# Side-chain changes in a minibinder directed at Halapricum plastocyanin

The target is plastocyanin from Halapricum: MALSRRTYLALVGGTAAVAGCSTGGAQTPSYDAPTVPVPEEVRSYLSDTGHFEGEALDLTDREAVDVAVGAEGNSGNNAYSPPAIQISPGTTVVWEWIRGSHNVIDTDGTFESDLGTNLTFEHTFEDPGTYTYYCSPHRRYGMKGAVVVESA

The starting design is a minibinder of 85 residues: QTKKSYSIALNDNIVKGTVLAKKKNSIIVHVKIKDSEGEEEFIYELVPEKDGKTKDYTEYTAYLFDKNKGAPDTASPLPVRVPNQ

Backbone model:
Amino acid sequence: MALSRRTYLALVGGTAAVAGCSTGGAQTPSYDAPTVPVPEEVRSYLSDTGHFEGEALDLTDREAVDVAVGAEGNSGNNAYSPPAIQISPGTTVVWEWIRGSHNVIDTDGTFESDLGTNLTFEHTFEDPGTYTYYCSPHRRYGMKGAVVVESA
Amino acid sequence: QTKKSYSIALNDNIVKGTVLAKKKNSIIVHVKIKDSEGEEEFIYELVPEKDGKTKDYTEYTAYLFDKNKGAPDTASPLPVRVPNQ
Repeated sequence: MALSRRTYLALVGGTAAVAGCSTGGAQTPSYDAPTVPVPEEVRSYLSDTGHFEGEALDLTDREAVDVAVGAEGNSGNNAYSPPAIQISPGTTVVWEWIRGSHNVIDTDGTFESDLGTNLTFEHTFEDPGTYTYYCSPHRRYGMKGAVVVESA
Repeated sequence: QTKKSYSIALNDNIVKGTVLAKKKNSIIVHVKIKDSEGEEEFIYELVPEKDGKTKDYTEYTAYLFDKNKGAPDTASPLPVRVPNQ
């Protein structure tokens, strides 16, 4: 269990609405971070993904990163935001559902969330590499994402 | 139980939807999809759109069922097309 998080009790320093304390105004995280190129496999995989502009956010200076599940996009509320990130080994990514019924499924089967609403799911990425993922009911509308774990 | 099937377009993908139930203004369908990444199953409530019929297809709004709740997710509507007969 990661202590610095957002953490089960919605105590993280993010600006996202706290679960159970907000009934309106679902929020996506906003990062003031540079972008970096992605591997070609990521660019190809996300070519139909709304809000992907060809690069990843460089979040390699973080111990934990939030990704919203169900942001506006992809013909509905069917986006991961941010859709592509670069992180360091050991970073925990926290997916927080903000709207709709979705899941997070690694294309290689390394991680998989439940399918539902109002969930939180996390995975700590230890090994360098490229991880692509999708929402099973919505991937055909472009609901996909990527995590690039840089070499240490 | 008589099983009716619809061809349903999920974006650019044509899949088979089997009718589970009919309601006054909607149908409940089971969709099973097989592709190179595996097999997936979903339950949708399909609600026809006003003025959604074209020469080639009829437009529906699909609401995904959360199987743990037995109810559709109304916060994430999804456009779906059903080719005309």

The site consists mainly of target loops. The stretch from S136 to Y141 offers the rings of P137, H138 and Y141 beside the positive charges of R139 and R140, while loops around target N77 and S101 add polar groups. Every statement about binding rests on a computed assessment of a modelled interface, so neither structures nor outcomes are measured.

Each variant is compared with the reference, the best design so far. All changes are in the binder, and target residues are marked as such.

## F42H

F42H is predicted to be tolerated, with little effect on binding. Histidine lies against target S136 and P137, as phenylalanine does, and adds a hydrogen bond to the S136 backbone. Either ring appears adequate on strand 4, and the starting design remains the reference.

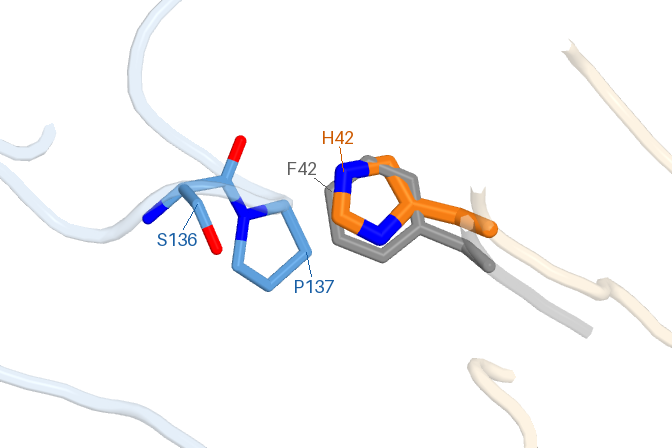
F42H beside target S136 and P137, with the old side chain gray, the new one orange and target residues blue. In every panel, a dashed line is a polar contact in that particular model; a bond that most other predictions lack is treated as absent in the text.

## V80A

V80A is predicted to impair binding and is discarded. On strand 7, valine only grazes target Y141, yet the alanine variant has no reliable modelled pose. So slight a contact does not explain the loss.

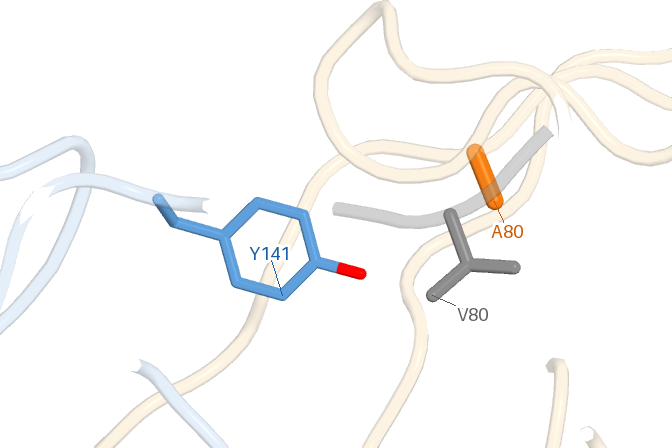
V80A near target Y141.

## L10F and E40D

Together, L10F and E40D outperform the reference in silico, and both are carried forward. On strand 1, an aromatic ring replaces leucine against target Y141. On strand 4, the shorter acid gives up contact with target S136 but retains the salt bridges to target R139 and R140. Broader ring packing or a less flexible acid could help, but their contributions are not separated.

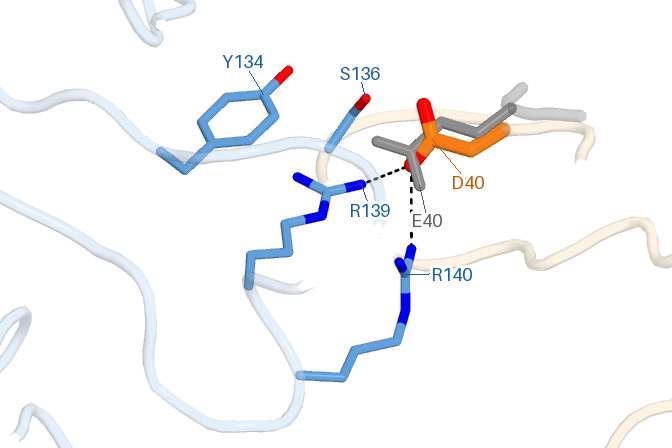
E40D among target Y134, S136, R139 and R140.

## F10V, N11L, D40V and F42L

The combination of F10V, N11L, D40V and F42L is expected to reduce affinity sharply and is dropped. No dependable pose emerges. In the reference, F10 and loop residue N11 meet target Y141, N11 hydrogen-bonds to the target R140 backbone, D40 pairs with the target arginines, and F42 covers target S136 and P137. Removing rings and charge together plausibly undermines this arrangement.

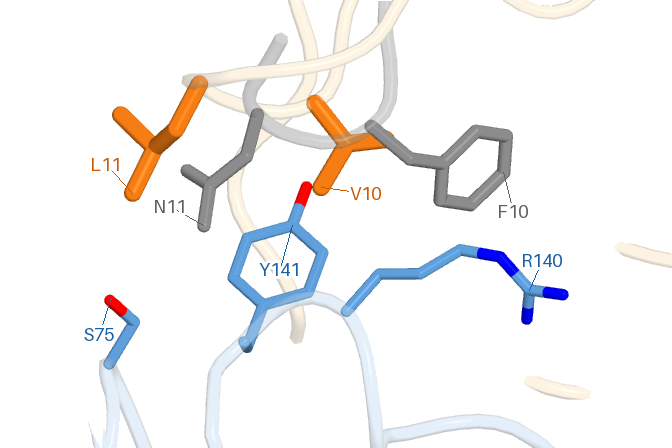
N11L and F10V overlaid on the earlier pose, with target S75, R140 and Y141.

## T2K and F10I

With T2K and F10I, the binder underperforms in silico, so neither is kept. Loop position 2 makes no lasting target contact in either form. Isoleucine still meets target Y141, but binder D35 and E37 lose their salt bridges to target R139. A branched chain may suit the tyrosine less well than a ring, although T2K could also contribute.

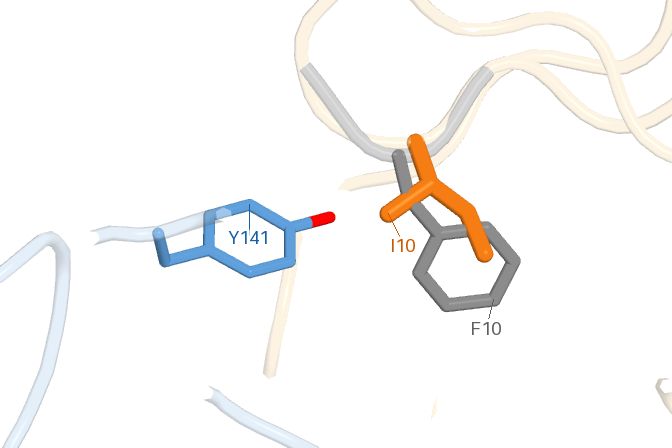
F10I against target Y141.

## N11G, F42H, A75E and L78I

N11G, F42H, A75E and L78I are jointly predicted to improve binding and enter the reference. G11 retains only the backbone hydrogen bond to target Y141, while H42 adds a hydrogen bond to target S136. Loop residue E75 keeps its backbone bond to target N77 and gains a bond to the target G100 backbone. On strand 7, I78 stays against target Y141 but leaves target H138.

Elsewhere, binder E37 shifts its salt bridge from target R139 to K144, and binder D35 also loses its bridge to R139. No single change can be credited, and F42H alone makes little difference in the starting design.

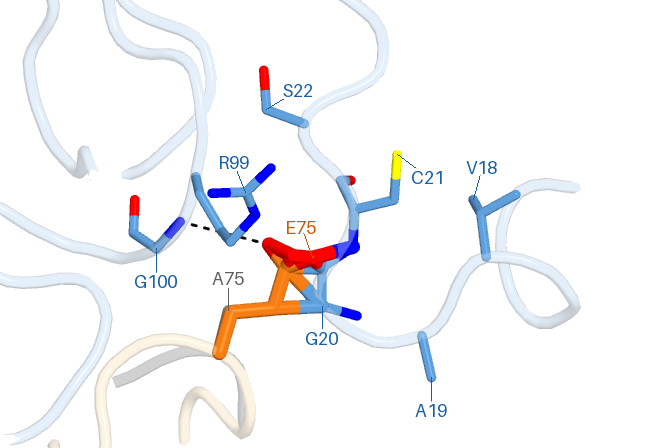
A75E near target V18 to S22, R99 and G100, with the old binder overlaid on the new pose.

## H42T

H42T is computed to be unfavorable, and histidine stays. Threonine loses the hydrogen bond and packing with target S136 and scarcely reaches target P137, while binder L64 parts from target L115. Since phenylalanine also serves here, ring packing probably matters more than hydrogen bonding.

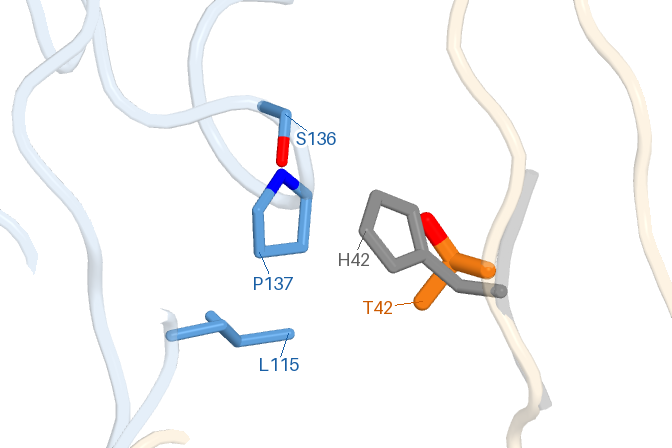
H42T with target L115, S136 and P137.

## E39D

E39D is expected to leave affinity about the same and is not adopted. Glutamate on strand 4 only brushes target R139 and R140. The aspartate variant adds a hydrogen bond from its backbone to target R139, without evident benefit.

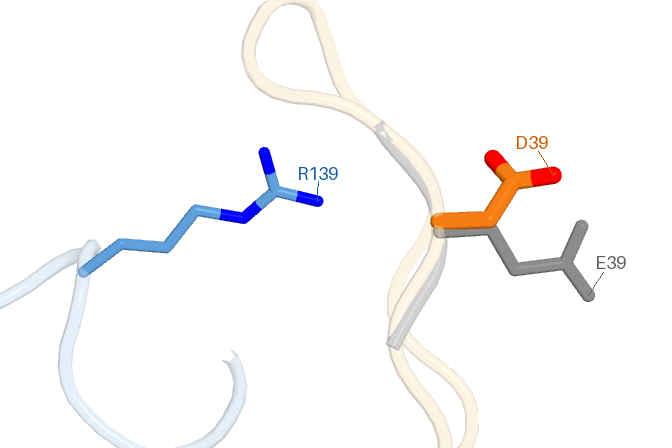
E39D beside target R139.

## D35N

D35N is predicted to be severely damaging and is rejected. From strand 3, aspartate rests against target R140 and forms a salt bridge with it, whereas the asparagine variant cannot be placed with confidence. The amide is nearly the same size but neutral, which points to charge as the requirement.

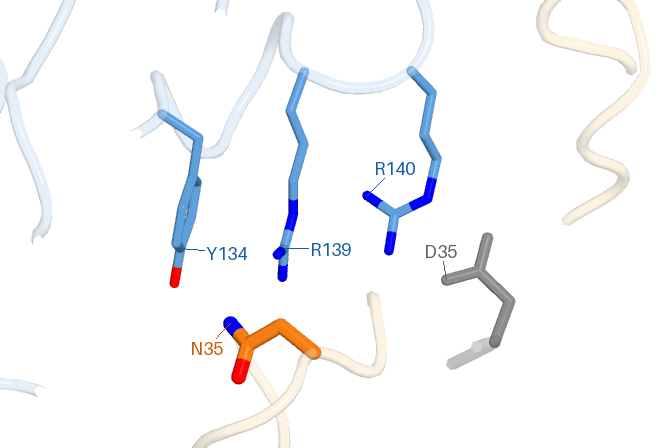
D35N overlaid on the earlier pose, with target Y134, R139 and R140.

## E75L

E75L performs much like the reference in silico, which keeps glutamate. Leucine preserves the backbone bond to target N77 and exchanges the bond to target G100 for packing against target R99. The new contact may offset the lost one.

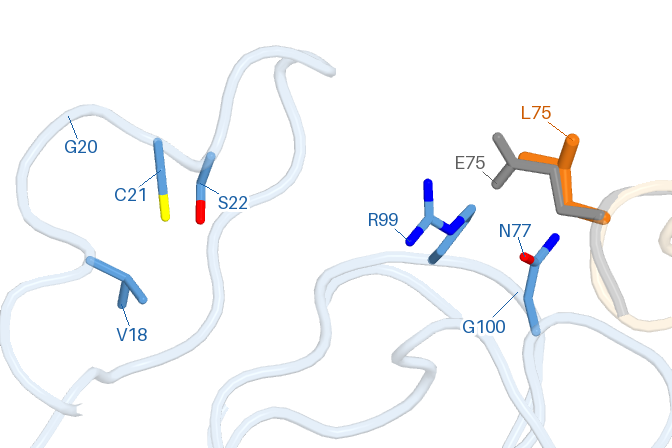
E75L near target N77, R99 and G100.

## D35I

A large loss of affinity is expected from D35I, so aspartate remains. Isoleucine cannot form the salt bridge to target R140, and no credible pose results. Hydrophobic bulk seems no better than an amide at replacing the charge.

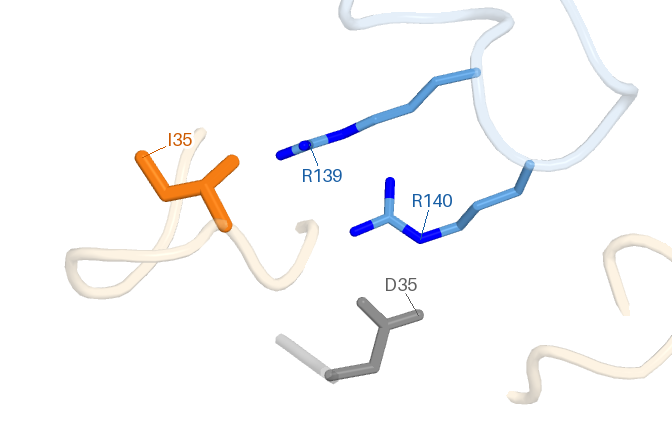
D35I overlaid on the earlier pose, with target R139 and R140.

## L64A and G70K

The pair L64A and G70K is predicted to impair binding and is set aside. On strand 5, leucine spans target L115 and P137, whereas alanine hardly reaches the proline. Binder E75 also loses its bond to target G100. Position 70, on strand 6, has no persistent contact before or after, making lost packing the likelier cause, though it is not isolated.

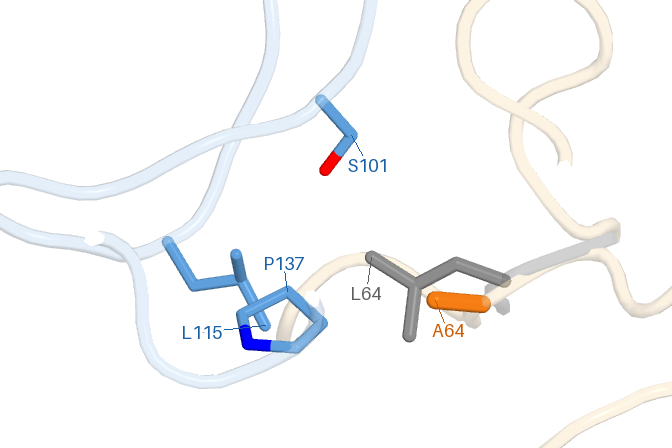
L64A with target S101, L115 and P137.

## F10V, D40T, H42L and I78M

Combining F10V, D40T, H42L and I78M is computed to be highly unfavorable, and the reference stands. The changes remove the acid between target R139 and R140, take the ring from target P137, and reshape side chains facing target Y141. The resulting pose is too uncertain to show which loss dominates.

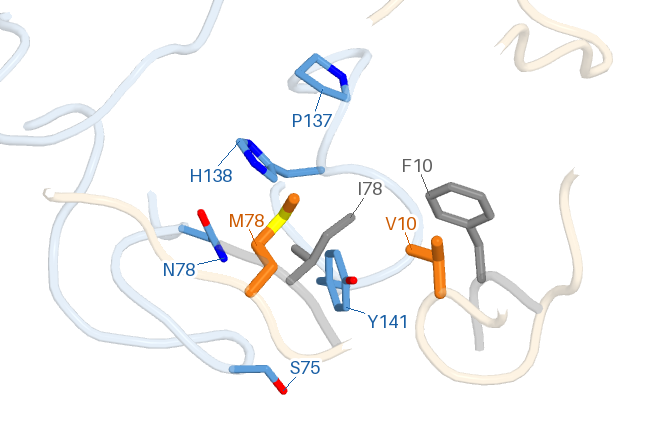
I78M and F10V with target S75, N78, P137, H138 and Y141.

## D66R

D66R is predicted to be advantageous and is retained. On strand 5, aspartate lightly touches target S101, and the longer arginine also skims target T117. Greater reach or the reversed charge may help, but these faint contacts do not establish why.

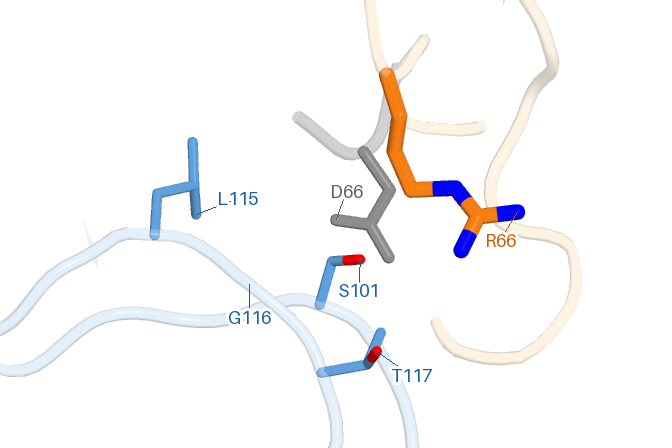
D66R near target S101, L115, G116 and T117.

## I78V

I78V underperforms in silico and is not kept. Valine still contacts target Y141, but binder G11 loses its backbone bond to that residue, while binder S76 gains contact with target G100. The smaller side chain may let the binder settle differently around the tyrosine.

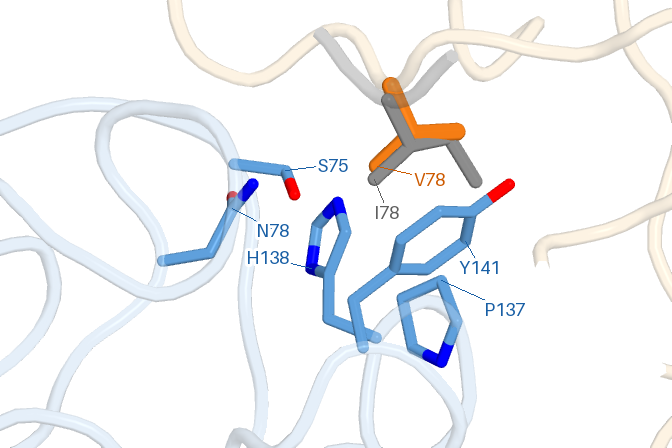
I78V among target S75, N78, P137, H138 and Y141.

## E39Q

E39Q is predicted to be tolerated, leaving the reference unchanged. Glutamine, like glutamate, stays at the fringe of target R139 and R140. In contrast to position 35, this position forms no salt bridge, and its charge appears dispensable.

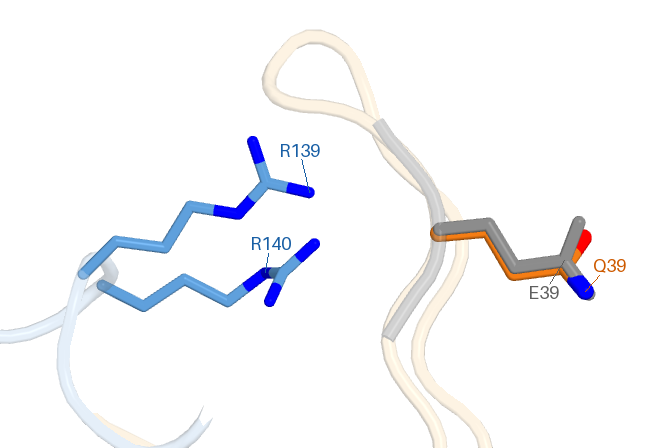
E39Q beside target R139 and R140.

## E37W

E37W is predicted to impair binding greatly and is discarded. The loop glutamate, although close to the like charge of target D48, forms a salt bridge with target K144 and a backbone bond to target R139. Tryptophan lies against target Y45 and R139 but loses these polar links, and binder P77 loses its backbone bond to target N78. The added packing apparently cannot compensate.

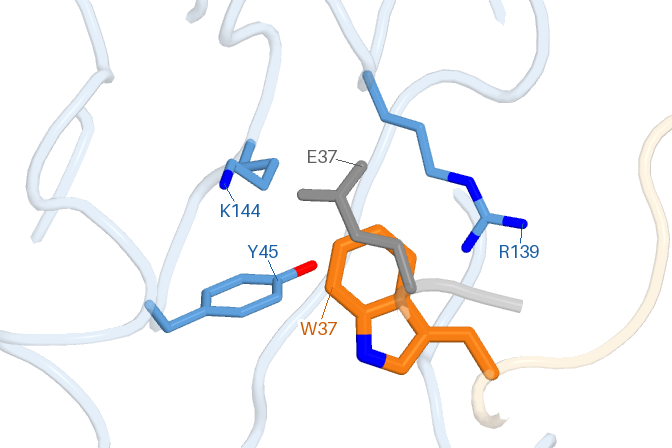
E37W with target Y45, R139 and K144, with the old binder overlaid on the new pose.

## E37G, D40S, H42N and I78A

The variant carrying E37G, D40S, H42N and I78A underperforms by a wide margin in silico and is dropped. It lacks the acids that pair with target K144 and R139, has less bulk facing target P137 and Y141, and finds no convincing pose. Any or all of these losses could be responsible.

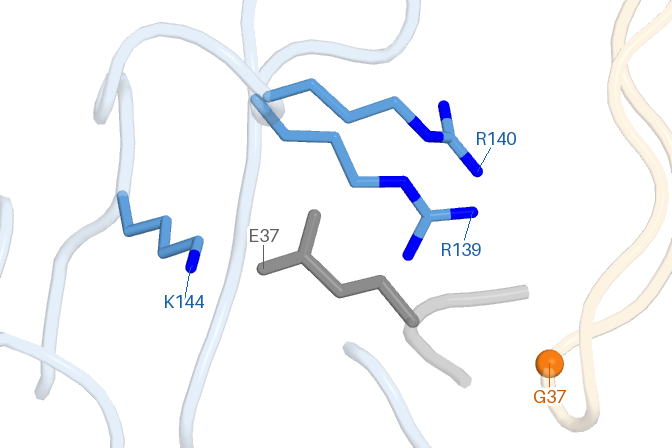
E37G overlaid on the earlier pose, with target R139, R140 and K144.

## V31I

V31I is expected to enhance affinity and is adopted. Neither residue at this strand 3 position makes sustained contact with the target. Binder P77 gains packing with target G76, while binder S76 loses a bond to the target S101 backbone. An indirect effect through the binder's own packing is possible, but the contacts leave the gain unexplained.

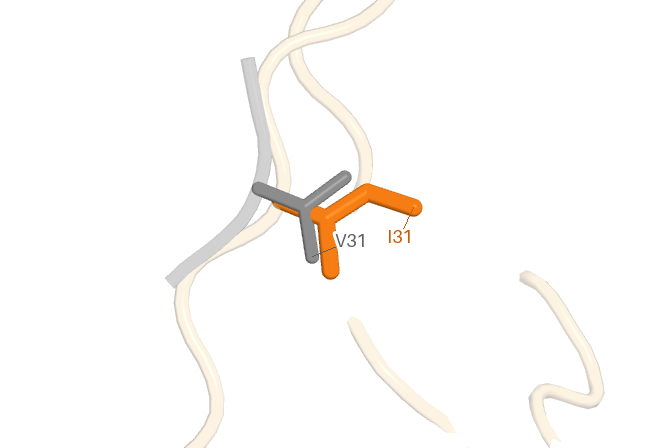
V31I, with no target residue close enough to be drawn.

## The resulting design and its interface

The best design overall carries L10F, N11G, V31I, E40D, F42H, D66R, A75E and L78I. It far outperforms the start in silico and has a confidently modelled interface.

Its sequence is: QTKKSYSIAFGDNIVKGTVLAKKKNSIIVHIKIKDSEGEDEHIYELVPEKDGKTKDYTEYTAYLFRKNKGAPDTESPIPVRVPNQ

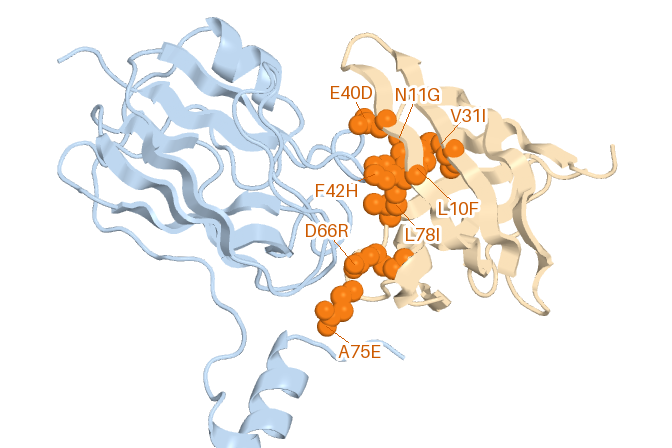
The final complex, with the target pale blue, the binder pale orange and side chains that differ from the start as orange spheres.

The predictions favor acids facing the target's basic patch: binder D35 against target R140, D40 against target R139 and R140, and E37 against target K144. They also favor substantial nonpolar side chains around target Y141, supplied by binder F10, I78 and P79. Target P137 appears best served by a ring at binder position 42 and leucine at 64. Backbone hydrogen bonds from binder G11 and residues 75 to 77 extend the interface, as does D73 beside target S101. Binder R66, which hydrogen-bonds to target S101 in the final model, and I31 are preferred for less certain reasons.

Binder positions 39 and 75 accept the substitutions tried. The predictions argue against neutralizing D35, placing tryptophan at 37, shrinking residues 42, 78 or 80, and stripping away acids and packing groups together.